Our target is an esterase from Acetobacter, and the sequence shown may be just one domain of it: MITNGDIRIPQQLVVLAPELESHVAAFRDAVLNPEDDLGLPSALRWGVAAHIAGWLGDEELAAMYRRVCSVSKDAGFIPEEFPKDLEEILTAYAGKVTNAPRSISRGNIDDLVQAGLNTPQVVALSELIAFVNFECRIRMGLGTMDTMHG
The binder we start from is a 79-residue miniprotein: MKFRDDEIEEEAEEILRKIDEVDDDDDDDDDSGIFLSALSFFAEIIYDILVDIVGDDPEAAEEFGDTLKFISKLLKEIQ

Computed backbone of the complex, before any changes:
């Protein structure tokens, strides 16, 4: 079992404000492993997060999210109401939000709804995508090569 | 706590304004500026995509509102 405690937080974030680390970790858990998953299983959420981290070049984080995904109790499970290629659909949306967030339109949301997502699920997914983008930005910006080489 | 459409939009806009105020008051070359830039990107994605779609769905509005609280909490810790 891999937990949020295994994901490294940049040293500069802790120095900046010690409380920030705990808030970020709590929010990560809320979007990736919530008590009420709203019908979007945690393994699916970890998988989408892994794709985003990989695209942004944070391979350490991507590997961590892939590992959590693969050992999850619901690994590979897609609820009946969704198509078998649900993860492809979600990662396509995640890619567009990540690379061109201002290009997201009603048509992109309609595509998710046609795949079976309801409004709360679209919101939860979008918040997860935005959070992983945020997480990668602070990890790369604050945990720069200077810290690692220094 | 429940938000109406106009309340959620106004709360999200207030958060974006607060991020700008903190950023303008600090030196943007340091770790604080990097964090605020990342937080601004996060908040803008949430606003741009979600403010119009949460509508009158109370579960969606709750999710959105919880995220706004998180952003506000982070801003508070930096000030």
């Amino acid at each position: 079992m891999i937990t949020n405690g295994d994901i490294r937080i940049p040293q500069q974030l802790v120095v900046l404000a010690p409380e920030l680390e705990s808030h970020v970790a709590a929010f990560r858990d809320a979007v990736l492993n919530p008590e009420d998953d709203l019908g979007l299983p945690s393994a699916l959420r970890w998988g989408v997060a892994a794709h985003i981290a990989g695209w942004l070049g944070d391979e350490e984080l991507a590997a961590m999210y892939r590992r959590v995904c693969s050992v999850s109790k619901d690994a590979g499970f897609i609820p009946e109401e969704f198509p078998k290629d649900l993860e492809e659909i979600l990662t396509a949306y995640a890619g567009k939000v990540t690379n061109a967030p201002r290009s997201i339109s009603r048509g992109n949301i309609d595509d998710l709804v046609q795949a079976g997502l309801n409004t709360p699920q679209v919101v939860a997914l979008s918040e997860l995508i935005a959070f992983v983008n945020f997480e990668c930005r602070i990890r790369m910006g604050l945990g720069t090569m200077d810290t690692m080489h220094g | 706590m429940k938000f109406r459409d106009d309340e959620i939009e106004e709360e999200a806009e207030e958060i974006l304004r607060k991020i700008d105020e903190v950023d303008d008051d600090d030196d943007d070359d340091d770790d604080s500026g990097i964090f605020l830039s990342a937080l601004s990107f996060f908040a803008e994605i949430i606003y741009d995509i979600l403010v119009d779609i949460v509508g009158d769905d109370p579960e969606a509005a709750e999710e959105f509102g919880d995220t706004l609280k998180f952003i506000s909490k982070l801003l508070k810790e930096i000030q």
Nobody has measured binding here; every structure and every effect I describe is the output of a prediction model.

Round one is Ile34Phe/Ala38Leu/Ile53Met/Leu74Ser. In the starting binder, Ile34 touches the target's Gly141 and Leu142, Ala38 meets Phe134 and Arg137, and Ile53 meets Ile109, all from helix 2. Leu74, on helix 3, sits against Leu20, His23 and Phe134. Looking at this quartet, the predicted binding verdict is strongly unfavorable, so the starting binder remains the working design. The model finds no placement it trusts, so there are no new contacts to read. One plausible contributor is Leu74Ser, which puts a small polar group among largely hydrophobic neighbors, but nothing here isolates it.

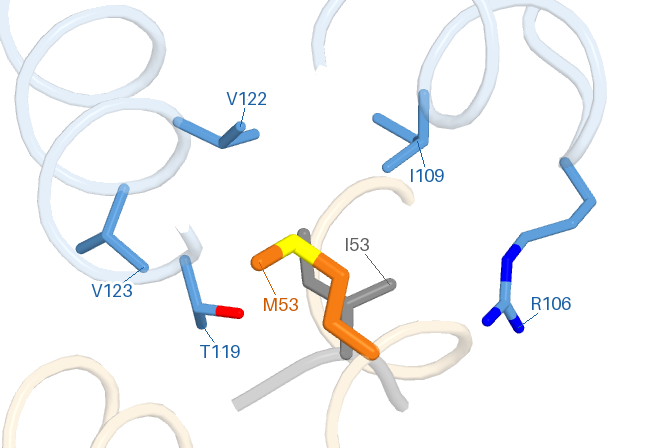
Close-up of Ile53Met, with the old side chain in gray, the new one in orange and target residues Arg106, Ile109, Thr119, Val122 and Val123 in blue. Here and below, any dashes link polar atoms that lie close in one sampled model; only those that persist from model to model count as bonds in the text.

Next comes Phe41Ala/Glu77Ala. Phe41, on helix 2, lies against the target's Pro101, Asn133 and Arg137. Glu77, on helix 3, touches Leu20 and His23 and sits near Glu19, another negative charge. In our computational screen, this pair is predicted to strengthen binding, and it becomes the working design. Ala41 now only grazes Arg137, Ala77 rests on Glu19 and Leu20, and the binder's Ile45 loses Val97. Relief of the repulsion between Glu77 and Glu19 may be what helps, though the two substitutions arrive together.

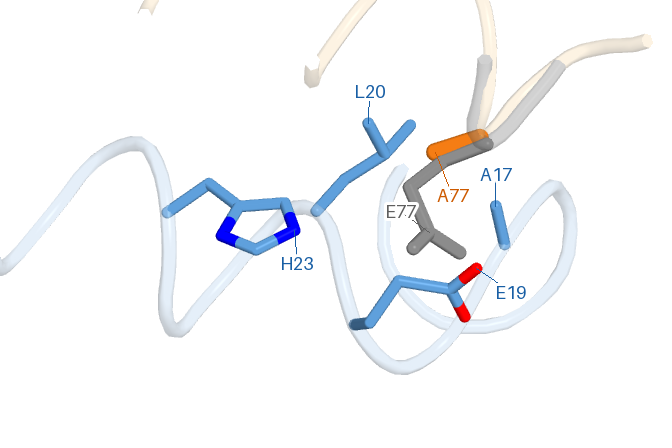
Close-up of Glu77Ala, with target residues Ala17, Glu19, Leu20 and His23.

Now four on helix 2: Phe35Met/Leu39Val/Phe42Tyr/Ile49Leu. Phe35 contacts the target's Leu13, Leu20 and Phe134, and Leu39 also leans on Phe134. Phe42 reaches Phe27, Ala130, Phe131 and Phe134, while Ile49 meets Val97 and Ile104. It would seem that this set leaves predicted affinity for the target much lower, and the working design stays put. The model can't place the variant reliably. Tyr42 would bring a polar hydroxyl into a very hydrophobic neighborhood, which may hurt, but the blame can't be divided among the four.

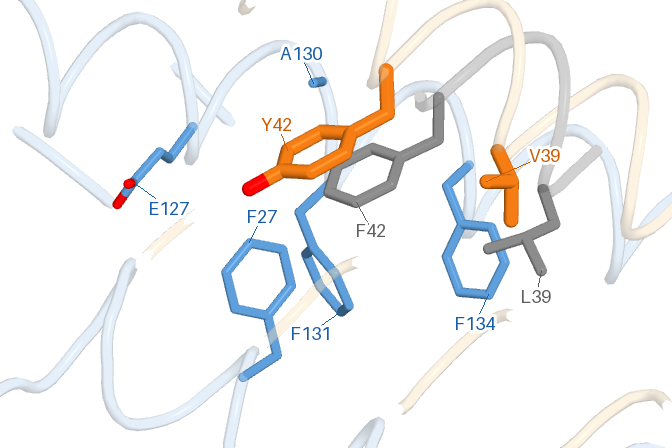
Close-up of Phe42Tyr and Leu39Val, with target residues Phe27, Glu127, Ala130, Phe131 and Phe134.

A single substitution this time, Ile45Val. Ile45, on helix 2, touches the target's Pro101 and Ala130. Assuming the binder acquires Ile45Val, the complex is predicted to be about as stable as before, so the change is not carried forward. Val45 keeps both contacts. The likely reason is simple: valine is only slightly smaller than isoleucine and just as hydrophobic.

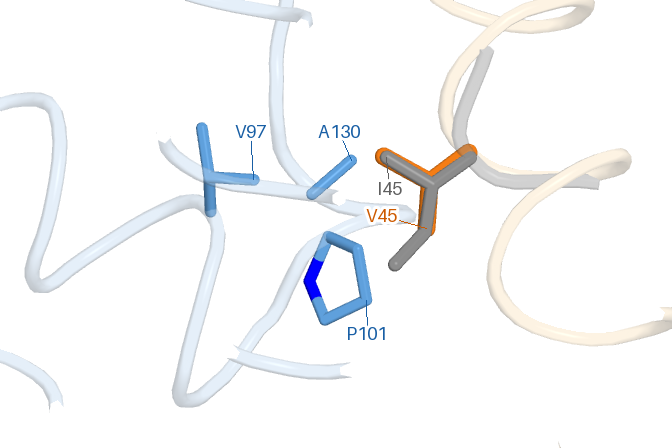
Close-up of Ile45Val, with target residues Val97, Pro101 and Ala130.

Round five pairs Asp57Leu/Ala77Arg. Asp57 sits in the loop between helices 2 and 3, against the target's Thr119 and Pro120; Ala77 rests on Glu19 and Leu20. Engineered into the running best, the pair is predicted to loosen binding to the target severely, and the working design is unchanged. No dependable placement comes out of the model. Arg77 could in principle attract Glu19, so charge alone doesn't account for the loss; its much greater bulk may be a problem, but Leu57 is there too.

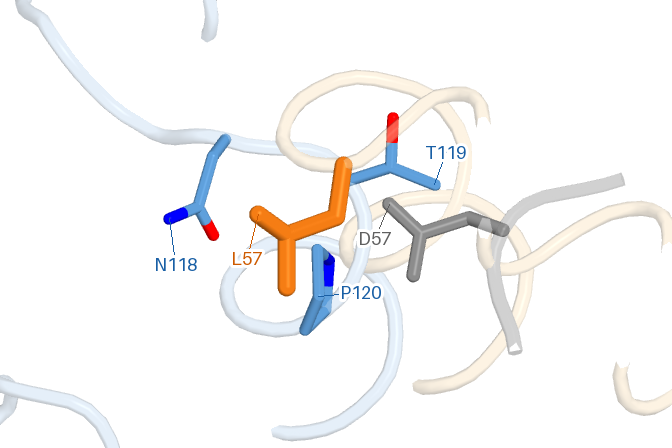
Close-up of Asp57Leu, the variant laid onto the earlier design's pose, with target residues Asn118, Thr119 and Pro120.

Here is Ala60Phe, on its own. Ala60 is near the start of helix 3, against the target's Thr119 and Pro120. The Ala60Phe variant shows greatly reduced predicted binding to the target, and we keep what we had. Phe60 touches Thr119 and Val123 but gives up Pro120. Elsewhere on the binder, Ile53 gains Arg106, while Ile45 loses Pro101, Ile49 loses Ile104 and Leu50 loses Ser126. The likely reason is size: a large ring has replaced a very small side chain, and neighboring contacts are disturbed.

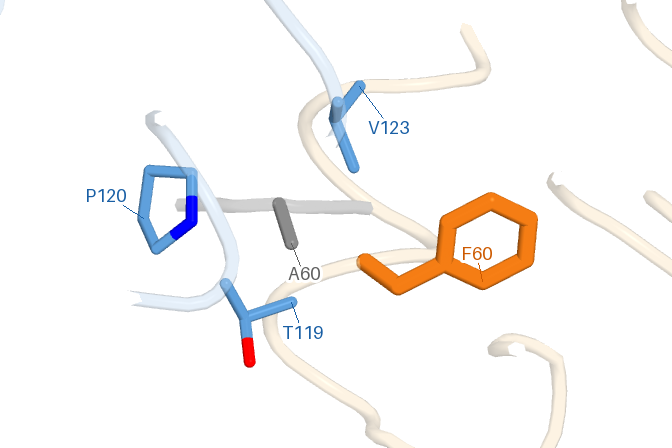
Close-up of Ala60Phe, with target residues Thr119, Pro120 and Val123.

Same position, different side chain: Ala60Gln, again replacing the alanine beside the target's Thr119 and Pro120. Looking at Ala60Gln, the predicted binding verdict is strongly unfavorable, and the alanine stays. Gln60 holds on to Pro120 only. The binder's Asp57 loses both Thr119 and Pro120, and Glu59 is no longer near the target's Asp36. Ala41 and Ile45 do pick up Arg137 and Val97, respectively. Glutamine, like phenylalanine, is much larger than alanine, so a tight fit at this spot would explain both results.

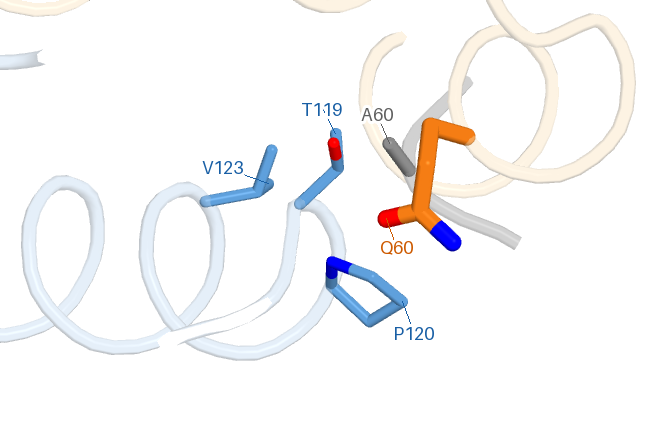
Close-up of Ala60Gln, with target residues Thr119, Pro120 and Val123.

We turn to Ile46Lys/Phe64Asn. Ile46, on helix 2, touches the target's Glu127 and Ala130; Phe64, on helix 3, makes a hydrogen bond to Glu127 through its backbone. In our computational screen, the pair is predicted to weaken binding by a wide margin, and the working design stands. The model offers no trustworthy arrangement. Lys46 could attract Glu127, so the loss isn't obvious from charge. Both substitutions do replace a hydrophobic side chain with a polar one, and that may matter more.

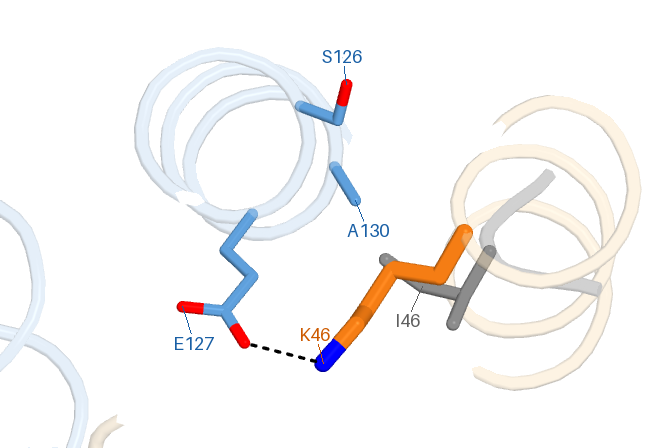
Close-up of Ile46Lys, with target residues Ser126, Glu127 and Ala130.

Round nine is Val54Ser/Asp57Ile/Phe70Tyr/Ala77Arg. Val54 just grazes the target's Thr119 and Val123, and Asp57 sits on Thr119 and Pro120. Phe70 lies against His23 and Phe27, and Ala77 against Glu19 and Leu20. It would seem that this combination leaves predicted affinity far lower, so nothing changes in the working design. Again the model can't settle the binder on the target, and the contacts offer no explanation. Arg77 has now appeared in two such combinations, but never by itself.

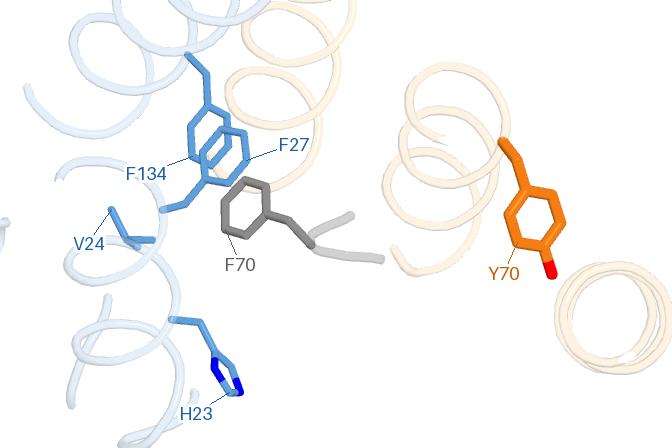
Close-up of Phe70Tyr, the variant laid onto the earlier design's pose, with target residues His23, Val24, Phe27 and Phe134.

Consider Phe35Lys/Leu50His, both on helix 2. Phe35 touches the target's Leu13, Leu20 and Phe134; Leu50 touches Val123 and Ser126. Assuming the binder acquires both, the complex is predicted to be much less stable, and the working design is retained. There is no reliable placement to inspect. Lysine would carry a positive charge into a cluster of hydrophobic side chains, a likely contributor, although His50 comes along with it.

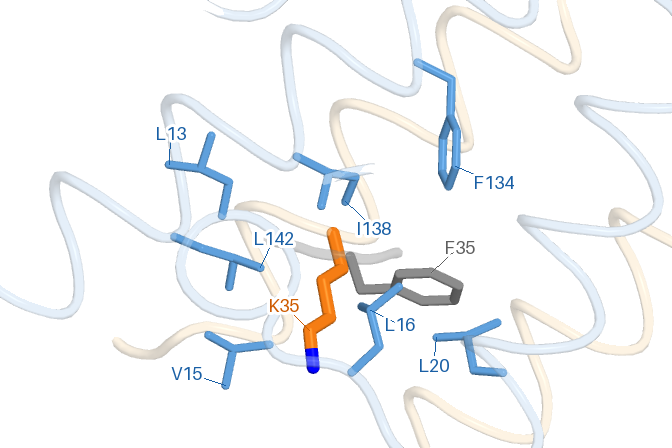
Close-up of Phe35Lys, with target residues Leu13, Val15, Leu16, Leu20, Phe134, Ile138 and Leu142.

Now Phe42Asn/Asp57Asn/Glu59Gln/Glu63Leu. Phe42 has its four partners on the target, Phe27, Ala130, Phe131 and Phe134, and Asp57 has Thr119 and Pro120. On helix 3, Glu59 touches the target's Leu38 and Pro120 and sits near Asp36, a like charge. Glu63 also touches Leu38, with another like charge, Glu127, close by. Engineered into the running best, this set is predicted to loosen binding drastically, and it is set aside. The Asn42 side chain hydrogen-bonds to the backbone of Ala130 but loses Phe27 and Phe131. Asn57 and Gln59 keep only Pro120, and Leu63 moves to Pro120 and Val123. The smaller, polar Asn42 probably gives up hydrophobic contact that one hydrogen bond doesn't repay, though three other changes share the round.

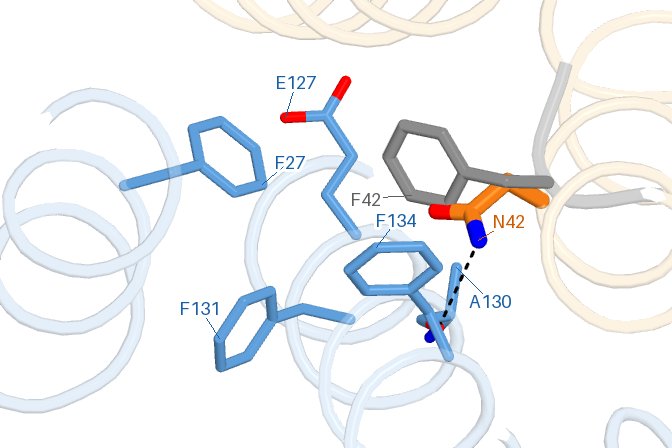
Close-up of Phe42Asn, with target residues Phe27, Glu127, Ala130, Phe131 and Phe134.

Round twelve combines Phe35Tyr/Ile45Ser/Ile46Leu/Phe64Met. Phe35 faces the target's Leu13, Leu20 and Phe134; Ile45 faces Pro101 and Ala130; Ile46 faces Glu127 and Ala130; and Phe64 has its backbone hydrogen bond to Glu127. The variant shows much reduced predicted binding to the target, and the working design holds. The model gives no placement worth interpreting. Serine at 45 is smaller and polar, unlike the valine that was tolerated there, so it is one suspect among four.

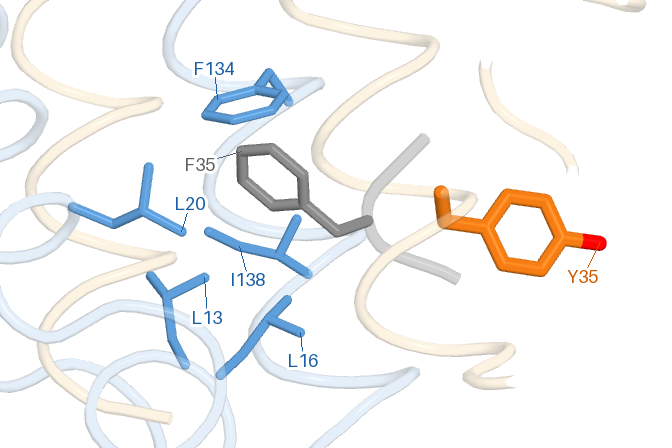
Close-up of Phe35Tyr, the variant laid onto the earlier design's pose, with target residues Leu13, Leu16, Leu20, Phe134 and Ile138.

Something different: Ser37Pro, alone, on helix 2. Ser37 has no lasting contact with the target. Looking at Ser37Pro, the predicted binding verdict is strongly unfavorable, so serine remains. Pro37 doesn't touch the target either, but over on helix 3 Leu74 loses His23 and Ala77 loses Leu20. Proline lacks the backbone hydrogen that a helix normally uses for its own bonding, so a disturbed helix is a reasonable guess.

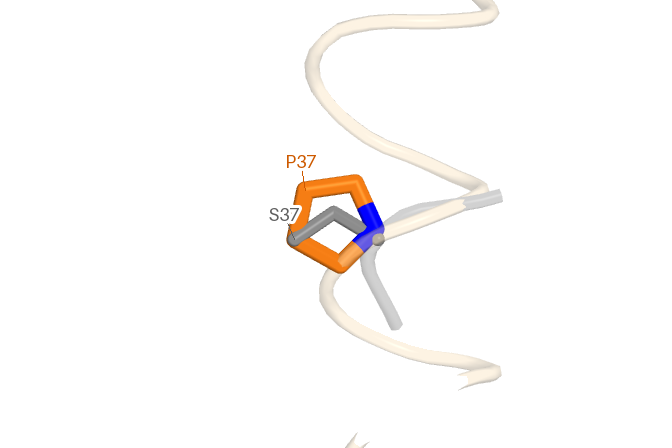
Close-up of Ser37Pro, where no target residue is close enough to be drawn.

Next, Ile46Thr/Asp57Gly. As before, Ile46 meets the target's Glu127 and Ala130, and Asp57 meets Thr119 and Pro120. In our computational screen, this pair is predicted to weaken binding heavily, and we stay where we were. The whole binder shifts on the target. Thr46 only brushes Ala130, Gly57 has no lasting contact, and Thr67 loses Glu127. Both new side chains are smaller, which fits the lost contact, but their effects can't be separated.

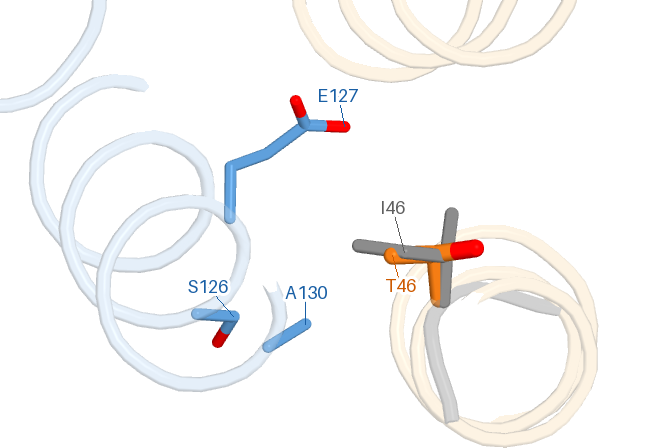
Close-up of Ile46Thr, with target residues Ser126, Glu127 and Ala130.

Position 42 returns with a single substitution, Phe42Met, in the pocket formed by the target's Phe27, Ala130, Phe131 and Phe134. It would seem that Phe42Met leaves predicted affinity for the target higher, and it joins the working design. Met42 touches the same four residues, and the binder's Glu63 gains Val123 and Ala124. Methionine stays hydrophobic, which explains why the pocket accepts it; why it should beat phenylalanine, the contacts don't really say.

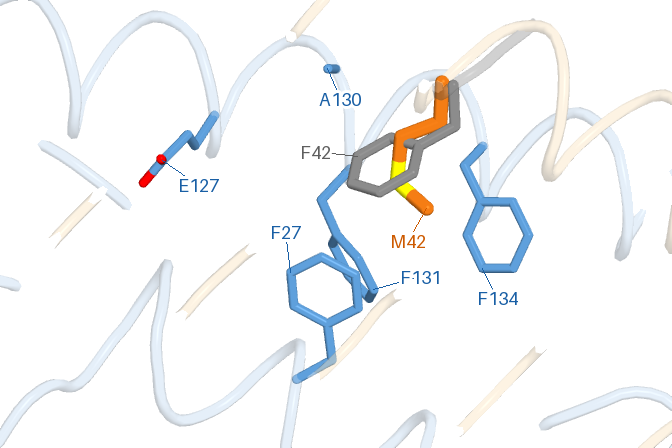
Close-up of Phe42Met, with target residues Phe27, Glu127, Ala130, Phe131 and Phe134.

Now Asp31Pro/Ala41Phe/Ile45Val/Asp52Leu, all on helix 2. Asp31 touches the target's Gln12, Leu16 and Leu142, Ala41 grazes Arg137, Ile45 meets Pro101 and Ala130, and Asp52 has no steady partner. Assuming the binder acquires all four, the complex is predicted to be more stable, and this is the new working design. Pro31 keeps Gln12 and Leu142. Phe41 regains Pro101, Asn133 and Arg137, and Val45 touches Val97 and Ala130. Leu52 reaches Ile104 and Ser105, with a backbone hydrogen bond to Arg106, and Asp56 forms a salt bridge with that same arginine. Ile49 and Leu50 trade or lose some contacts. The added hydrophobic contact from Phe41 and Leu52 is a likely source of the gain, but no variant isolates it.

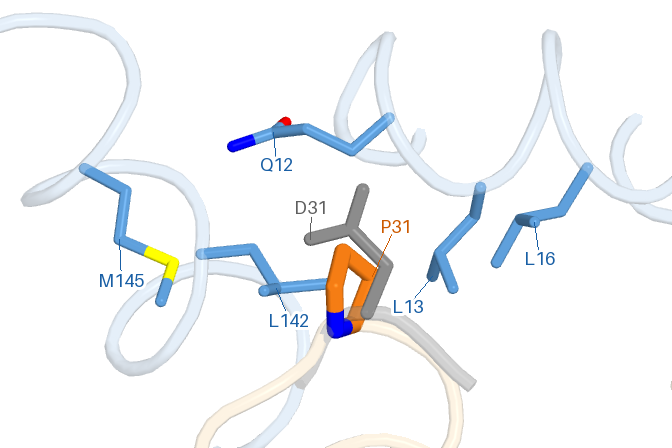
Close-up of Asp31Pro, with target residues Gln12, Leu13, Leu16, Leu142 and Met145.

Then Glu63Leu/Thr67Ser, on helix 3. Glu63 touches the target's Val123; Thr67 touches Phe27 and Glu127 and hydrogen-bonds to Glu127. Engineered into the running best, the pair is predicted to preserve binding at about the same level, so it is not adopted. Leu63 touches Pro120 and Val123. Ser67 keeps its hydrogen bond to Glu127 and adds one from its backbone, but loses Phe27. Nearby, Phe70 exchanges Ala26 and Ala30 for His23, Val24 and Phe131. Gains and losses may simply balance.

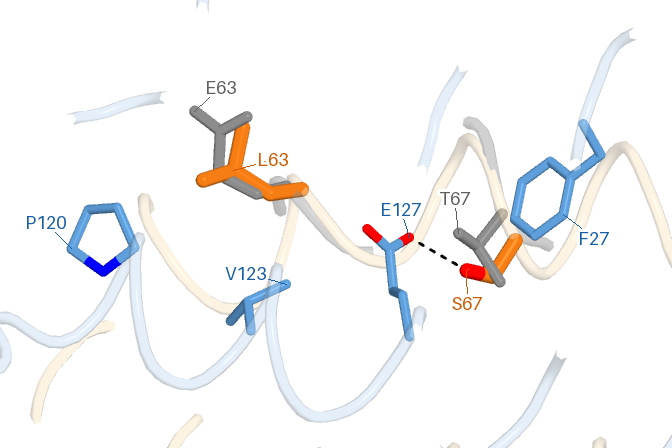
Close-up of Thr67Ser and Glu63Leu, with target residues Phe27, Pro120, Val123 and Glu127.

So the best design overall is the one carrying Asp31Pro, Phe42Met, Ile45Val, Asp52Leu and Glu77Ala relative to the start, with Phe41 back in place. It is predicted to bind far better than the starting binder: MKFRDDEIEEEAEEILRKIDEVDDDDDDDDPSGIFLSALSFMAEVIYDILVLIVGDDPEAAEEFGDTLKFISKLLKAIQ

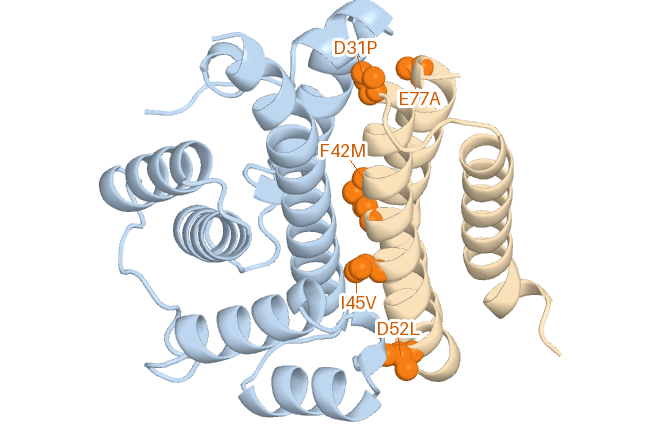
The whole final complex, with the target in pale blue, the binder in pale orange and the side chains that differ from the start as orange spheres.

What does this target want from a binder? The predictions favor a hydrophobic face on helix 2. Position 42 carries much of it, buried among Phe27, Ala130, Phe131 and Phe134: methionine does best, phenylalanine works, and tyrosine and asparagine appear only in losing combinations. Position 35 faces Leu13, Leu20 and Phe134, and phenylalanine is the safe choice, since methionine, lysine and tyrosine all came in sets that failed. At 45, isoleucine and valine look interchangeable. At 46, keep isoleucine; lysine, leucine and threonine all fared badly, though always in company. Leucine at 52 belongs to a winning set.

Position 41 is less clear. Phenylalanine left in one improvement and returned in another, each time alongside other changes.

On helix 3, the predictions favor a small residue at 60, where phenylalanine and glutamine each failed alone. Alanine suits 77, beside Glu19; glutamate there is a like charge, and arginine appears only in failures. At 67, threonine or serine can hold the hydrogen bond to Glu127. In the loop, aspartate at 57 is best left alone, with the caution that none of its replacements was tried singly.

Charge helps where it is matched: in the final model, Glu44 and Asp48 pair with the target's Arg102, and Asp56 pairs with Arg106. The things to avoid, then, are polar groups in the hydrophobic pocket, bulk at 60, and proline at 37, which is predicted to be costly even without touching the target.